# Designing a minibinder against a PepSY domain

An exposed β-strand edge poses a chemical problem: a binder must replace the water around its backbone groups while accommodating the charged and oily side chains nearby. Here such an edge, flanked by helices, belongs to a PepSY domain-containing protein from Psychrobacillus lasiicapitis, and the binder has 74 residues. All structures and outcomes below are computed predictions, untested by experiment.

Target sequence, possibly one domain of the protein: MIHVRRGGLFSLVNPMQMQRITIEQAMQVARRQVPGQVIHVDLDMENGLLVYEVFISTAEGRVYQVDVNAKTGVIVDIDQESSAFFNK

Starting binder: MRIYTVFVPPPKSGLTGAMIKDEDTKEITVRGYSDINPGPPSIPFSEWSKEEQEEVIRKGEELLKEWIEYKRRR

Here is the predicted structure of the unmutated complex.
Amino acid sequence: MIHVRRGGLFSLVNPMQMQRITIEQAMQVARRQVPGQVIHVDLDMENGLLVYEVFISTAEGRVYQVDVNAKTGVIVDIDQESSAFFNK
Amino acid sequence: MRIYTVFVPPPKSGLTGAMIKDEDTKEITVRGYSDINPGPPSIPFSEWSKEEQEEVIRKGEELLKEWIEYKRRR
């Protein structure tokens, strides 16, 4: 818990200190590319790259994993998931 | 692996609860999102009804366990 208010003494919102996009930003980026309902957003380090793994369930019942670079917000990969885990 | 999330609809609202676990610190946070477009949180978790809070926590812990197990086997 911080003692300061929005824009207070130790503001963490200014862009010069931000090193990672937010979970919400990653969801927005991914949904623009793959429309659907976000069901998971995980953060993982892959080969030195910090990545949001955004899982989206489409209206057709397919699930996609959209990987978003956590520092730049650029999509780096999109794969359709075929695991039976998602057959619900 | 650092962060896992699951999404849980509350029983009485159109808001979707997100349970977010940081595996490094073991901290868990819960946020509320709109069902139609999960964008920035619109309602702080502390402002949800007690019933919604309890349901999201219970359901979320179950889903989170299942999700983490799946991700680790993957």

Every substitution is in the binder. Each mutant is compared with the parent, the best design so far.

## The first strand and the helix

Problem: Binder F7, in the first strand, packs against target M27, V38, I39 and H40, while helix residue E66 grazes target F85. What do F7V and E66K do together?

Solution: Predicted affinity is far lower, and the parent stays. V7 pairs its backbone with I39 but packs against that residue alone, and K66 still only grazes F85. Binder I20, Y33 and P41 also lose contacts. Valine probably cannot cover the ring's surface, though E66K may contribute.

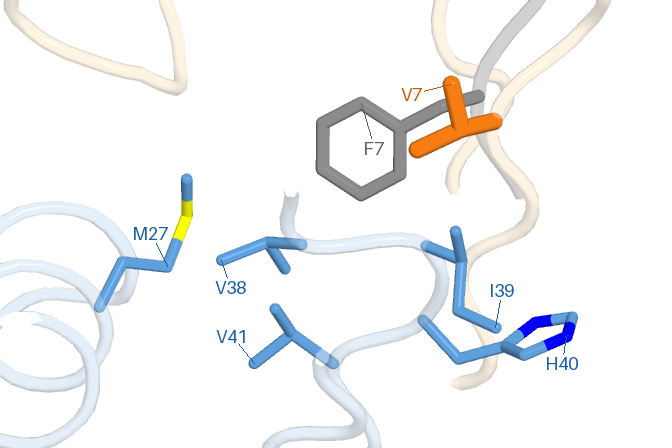
F7V near target M27, V38, I39 and H40, with the old side chain gray, the new one orange and target residues blue. Throughout, dashed lines are the polar contacts of just the one model drawn; the text counts only contacts that most of the models share.

Problem: W67, in the binder's helix, packs against target H40, D42, F55, F85 and F86 and hydrogen-bonds to D42. How does W67F fare?

Solution: The modelled interface deteriorates sharply, leaving no reliable pose, and the mutant is dropped. Phenylalanine is smaller and lacks the indole NH, suggesting that this patch needs tryptophan's breadth, its hydrogen bond, or both.

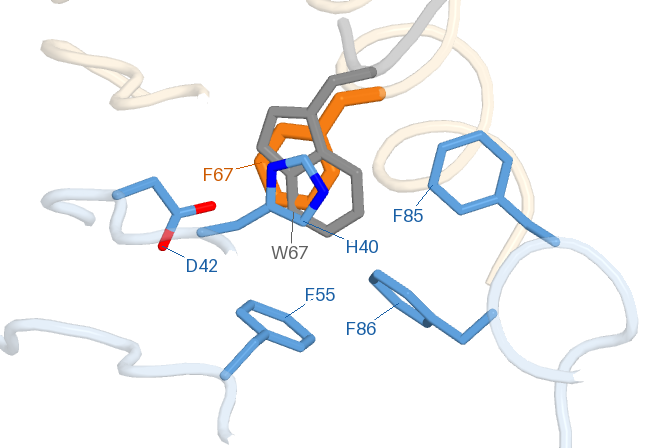
W67F beside target H40, D42, F55, F85 and F86.

Problem: Binder T5, in the first strand, hydrogen-bonds through its backbone to target H40 and D42, and its side chain touches V41 and bonds to that residue's backbone. Terminal R74 bonds to target Q65 and forms a salt bridge with E81. What follows from T5F with R74M?

Solution: Predicted affinity falls steeply, so neither is kept. The complex cannot be placed with confidence. Both side chains lose their polar groups, and a ring may crowd the strand edge, but the two effects cannot be separated.

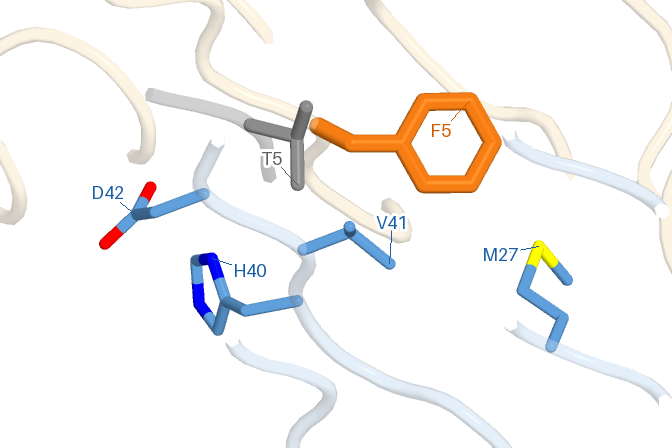
T5F near target M27, H40, V41 and D42.

## Across the binder's sheet

Problem: Binder I3 pairs backbones with target L43 and packs against it. Y33, in the third strand, hydrogen-bonds to target E24 and rests on M27. What is the effect of I3V plus Y33F?

Solution: The modelled interface deteriorates, and the parent stands. V3 keeps both L43 contacts. F33 packs against target I23, E24 and M27 but has no hydroxyl for E24, a plausible cost. Binder N37 and P41 lose contacts too, while T5 gains a backbone bond to V41.

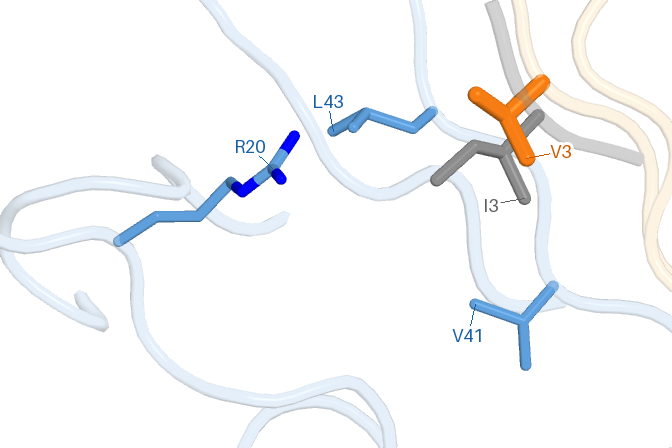
I3V near target R20, V41 and L43.

Problem: K21, in the binder's second strand, makes no lasting contact with the target. What does K21Y do?

Solution: Predicted affinity is higher, and this mutant becomes the parent. Y21 makes no lasting contact either. Binder Y70 gains a hydrogen bond to target S83, while N37 loses its bond to target R31 and P41 leaves E24. These changes do not clearly explain the gain; tyrosine, which suits β-strands, may steady the binder's sheet.

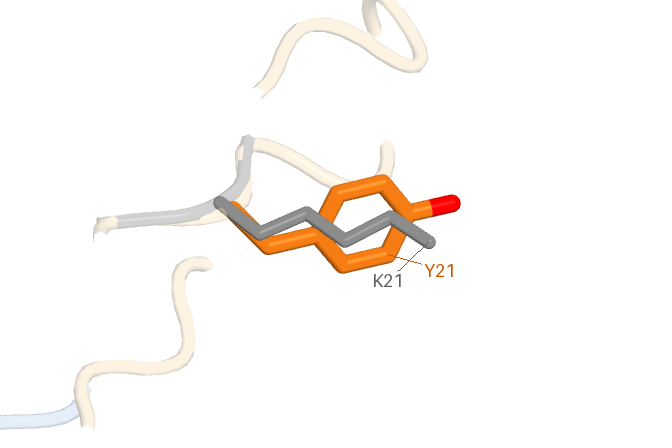
K21Y, with no target residue close enough to draw.

## The helix end and the strand edge

Problem: Y70, in the binder's helix, now hydrogen-bonds to target S83 and packs against F85. How does Y70F compare?

Solution: Predicted affinity is essentially unchanged, so Y70 stays. F70 packs against S83, F85 and F86, and binder P38 gains contact with target R31. Ring packing appears to be enough here without the hydroxyl.

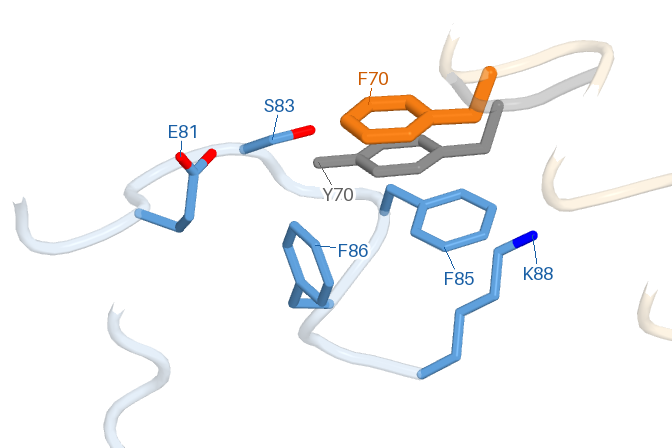
Y70F near target S83, F85 and F86.

Problem: Binder T5 hydrogen-bonds to target H40, D42 and the backbone of V41. What happens with T5M alone?

Solution: The modelled interface deteriorates, and threonine is retained. M5 packs against target I23 and V41 and makes backbone bonds to H40 and V41, while binder F7 gains one to I39. However, the hydroxyl and the D42 bond are gone. A small polar side chain seems to suit this edge better than added hydrophobic reach.

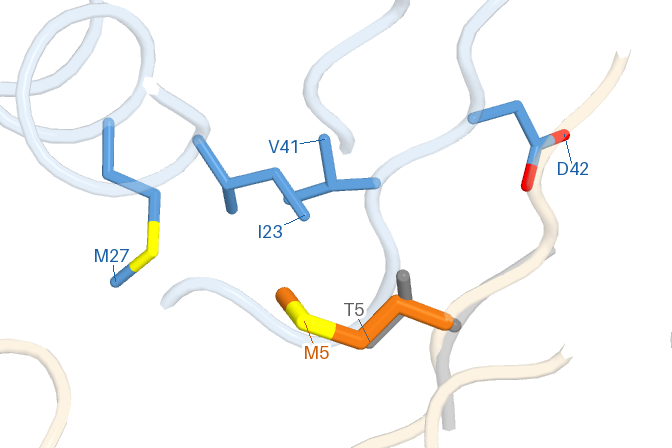
T5M near target I23, M27, V41 and D42.

Problem: In the binder's first strand, Y4 brushes target V41 and D42, and V6 packs against H40. What comes of Y4W with V6P?

Solution: Predicted affinity is much lower, with no dependable pose, and both are discarded. Proline lacks a backbone NH and tends to disrupt strands, making it the likelier cause, though the bulkier W4 is not tested alone.

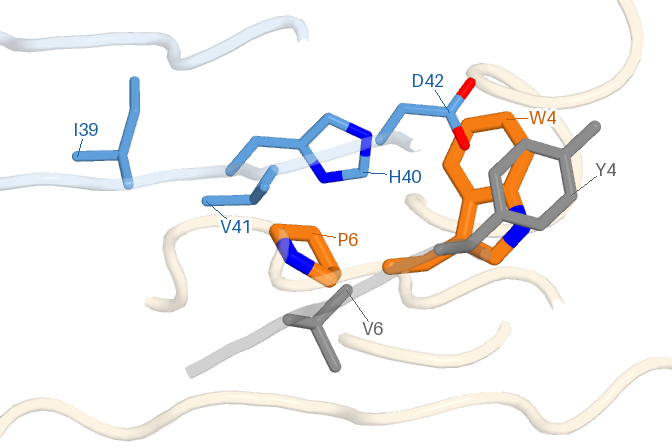
Y4W and V6P beside target I39, H40, V41 and D42.

Problem: Binder I3 lies against target L43, backbone to backbone, and Y70 touches target S83 and F85. What results from I3L with Y70F?

Solution: The modelled interface holds about level, and the parent remains. L3 preserves the L43 bond and packing, and F70 again covers S83, F85 and F86. Both swaps conserve size and hydrophobic character, which probably explains the tolerance.

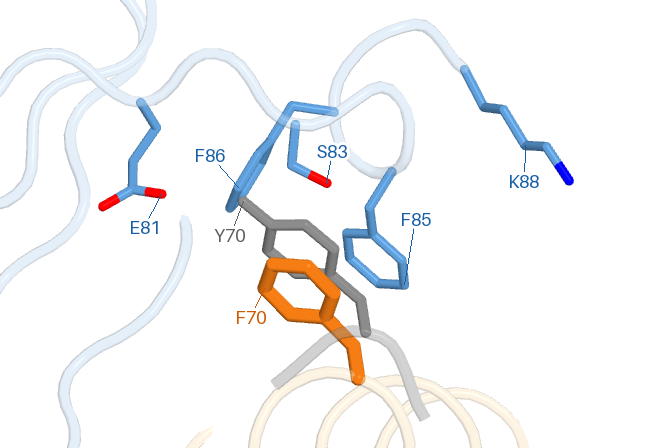
Y70F near target E81, S83, F85 and F86.

Problem: Binder T5 bonds along target H40 to D42, and I20, in the second strand, packs against target I23. How do T5A and I20A fare together?

Solution: The modelled interface deteriorates greatly, so the mutant is set aside. A5 packs and pairs backbones with V41 but loses the H40 and D42 bonds, and A20 has no stable contact. The pose moves, binder R74 loses target Q65, and F7 gains a backbone bond to I39. Losing the hydroxyl, the hydrophobic bulk, or both may be responsible.

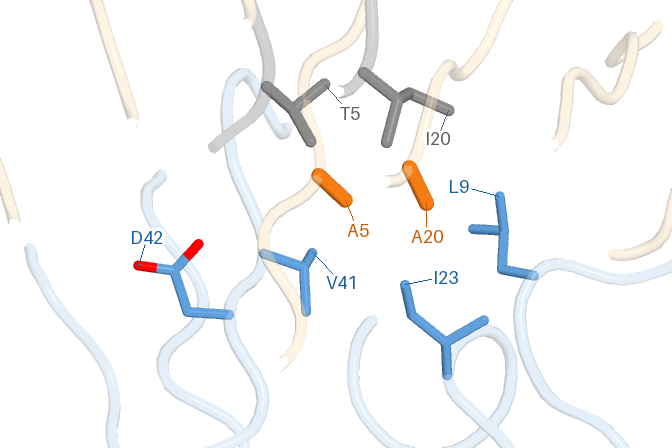
T5A and I20A near target L9, I23, V41 and D42.

Problem: In this parent, binder F7 packs against target V38, I39 and H40. W67 covers target H40, D42 and F55 and bonds to D42. What do F7Y and W67L do?

Solution: Predicted affinity drops a long way, and neither is adopted. No trustworthy pose emerges. Leucine, like phenylalanine earlier, lacks tryptophan's size and NH, which could suffice as an explanation, although Y7 may add to the loss.

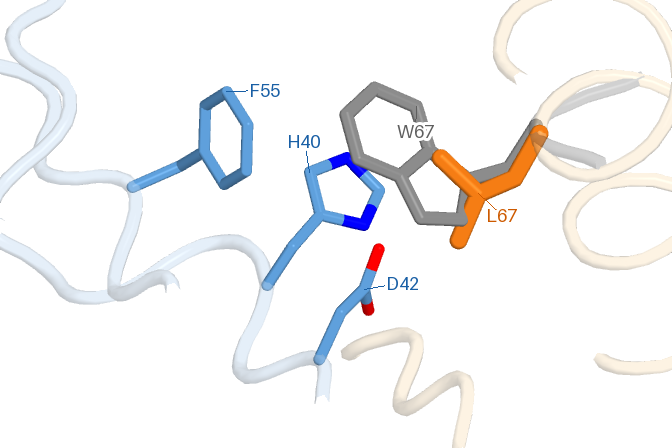
W67L overlaid on the parent's pose, beside target H40, D42 and F55.

## Around the target's helix

Problem: In the loop after the binder's third strand, D35 grazes target E24, and P38 packs against E24 and Q28. What is the effect of D35N with P38A?

Solution: The modelled interface improves, making this mutant the parent. N35 has no lasting contact and A38 only skims Q28, but binder N37 now packs against target R31, and P41 against E24. Removing a negative charge near E24 or freeing the loop from a proline could each help.

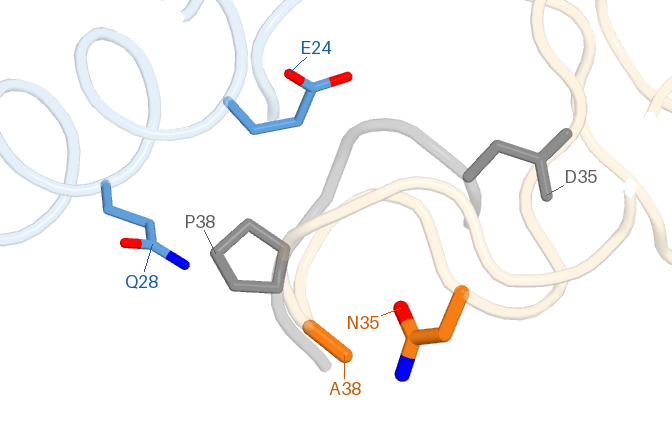
D35N and P38A near target E24 and Q28.

Problem: Binder loop residue P40 lightly touches target E24 and Q28, while helix residue K71 forms salt bridges with target D42 and E53. What follows from P40Q plus K71R?

Solution: Predicted affinity stays about the same, and the parent is kept. R71 maintains both bridges and adds packing on target F55. Q40 has no steady contact, and binder P41 leaves E24. Either positive side chain seems to serve this acidic pair.

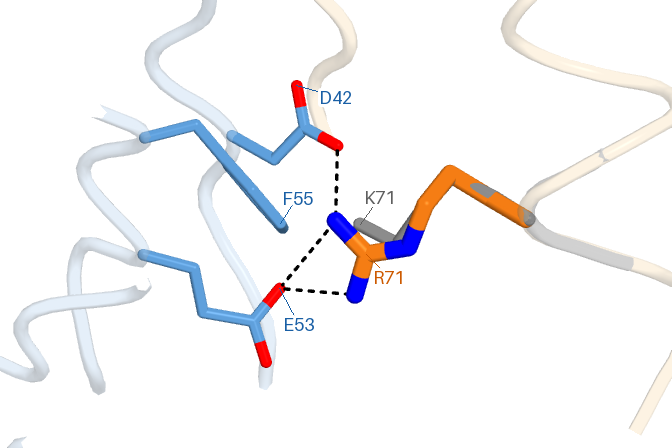
K71R beside target D42, E53 and F55.

Problem: The binder's R31, in its third strand, forms a salt bridge with target E24. How does R31V fare?

Solution: The modelled interface is comparable, and the substitution is not carried forward. V31 just brushes target R5 and G7, the pose shifts, and binder I36 loses target M27. The bridge appears dispensable, perhaps because water competes for these charges.

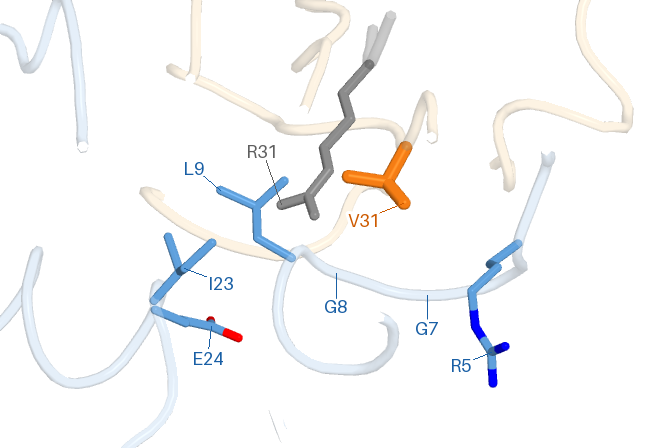
R31V near target R5, G7, I23 and E24.

Problem: Binder I3 packs and pairs with target L43, and binder R31 bridges to target E24. What do I3L and R31K do together?

Solution: Predicted affinity hardly moves, so the parent stays. L3 and K31 reproduce the old contacts, as their similar chemistry would suggest. Binder R74 gains packing on target F55, while I36 loses M27.

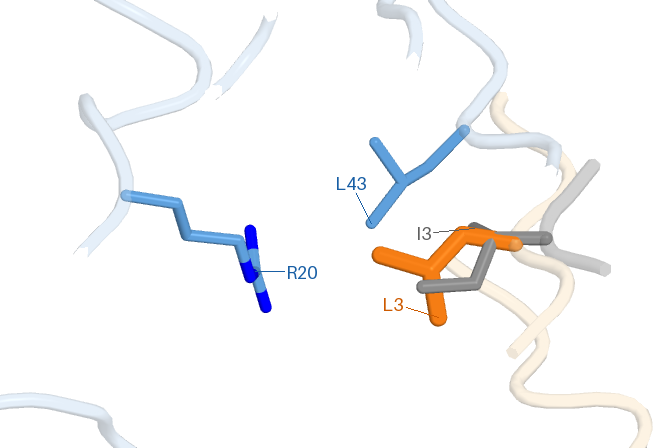
I3L near target R20 and L43.

Problem: Binder F7 now packs against target M27 and V38 through V41, and P40 skims target E24 and Q28. What comes of F7Y with P40K?

Solution: Predicted affinity is lower, and both are rejected. Y7 keeps I39, H40 and V41 but loses M27 and V38, and K40 finds no steady partner. Binder N37 gains contacts with target Q37 and V38, while P41 loses E24. A hydroxyl may fit this largely nonpolar patch poorly, though P40K could share the blame.

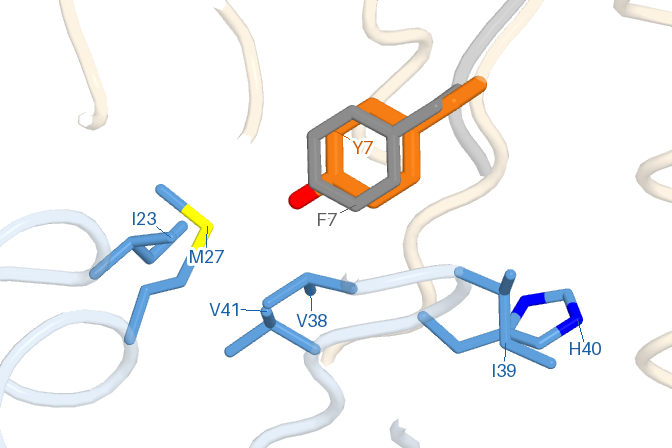
F7Y near target M27, V38, I39, H40 and V41.

Problem: Binder Y33 packs against and hydrogen-bonds to target E24, which loop residue P41 also touches. What happens with Y33R and P41Y?

Solution: The modelled interface deteriorates, leaving the parent in place. Despite its charge, R33 forms no bridge to E24 and merely grazes target M27. Y41 makes no lasting contact, and binder N37 loses its packing on target R31. Giving up both contacts with E24 is a likely cause.

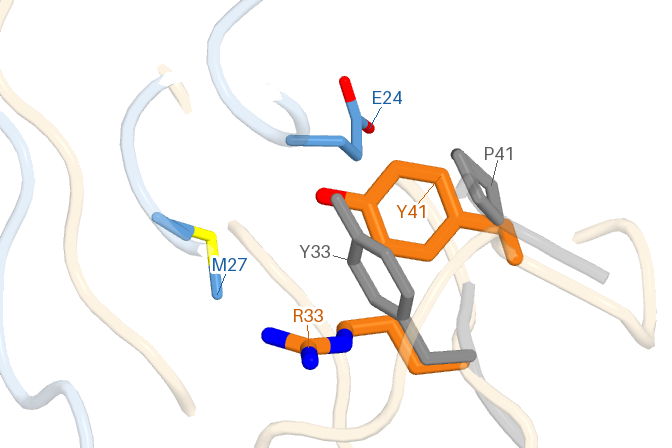
Y33R and P41Y near target E24 and M27.

## The first strand and its adjoining loop

Problem: Binder I3 pairs with and packs against target L43, while loop residue P10 has no steady target contact. How does I3L with P10A compare?

Solution: Predicted affinity is higher, and both substitutions are kept. L3 makes the same contacts, A10 makes none that last, and binder I36 loses target M27, so the contacts do not explain the gain. I3L is neutral in two other pairings, which hints at an effect of P10A on the loop without isolating it.

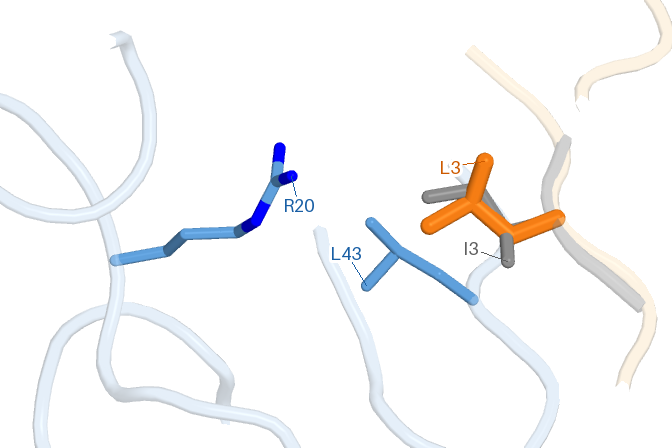
I3L beside target R20 and L43.

## What the target wants

The best design carries I3L, P10A, K21Y, D35N and P38A. Its interface is modelled with confidence, and its predicted affinity is far higher than the starting binder's.

Final binder: MRLYTVFVPAPKSGLTGAMIYDEDTKEITVRGYSNINAGPPSIPFSEWSKEEQEEVIRKGEELLKEWIEYKRRR

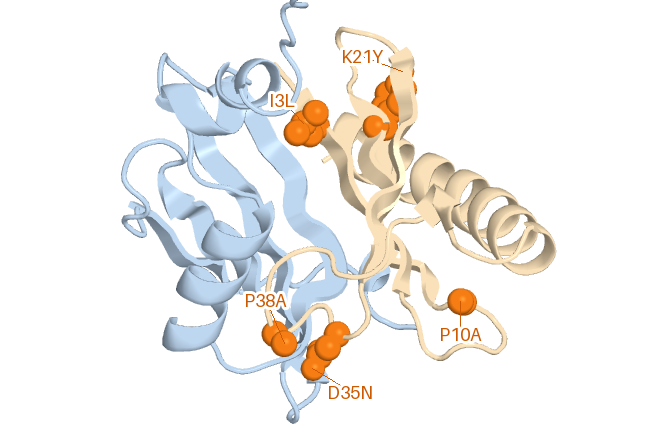
The final complex, with the target pale blue, the binder pale orange and side chains that differ from the start as orange spheres.

The predictions favor a binder strand running along target I39 to D44. It uses leucine or isoleucine at binder position 3 against L43, threonine at 5 for the polar groups along H40 to D42, and phenylalanine at 7 over M27 and V38 to V41. The evidence for F7 comes only from paired substitutions.

On the binder's helix, they favor tryptophan at 67, which packs among target aromatics while bonding to D42. Position 70 accepts tyrosine or phenylalanine against F85 and F86, and position 71 accepts lysine or arginine facing D42 and E53. Near target E24, tyrosine at binder position 33 appears preferable, whereas the charge at binder position 31 is optional.

The predicted gains come with changes at the margins: tyrosine at 21, asparagine at 35 with alanine at 38, and alanine at 10 alongside leucine at 3. The predictions argue against shrinking W67 or F7, adding a hydroxyl to F7, replacing T5 with a nonpolar residue, and probably placing proline in the pairing strand.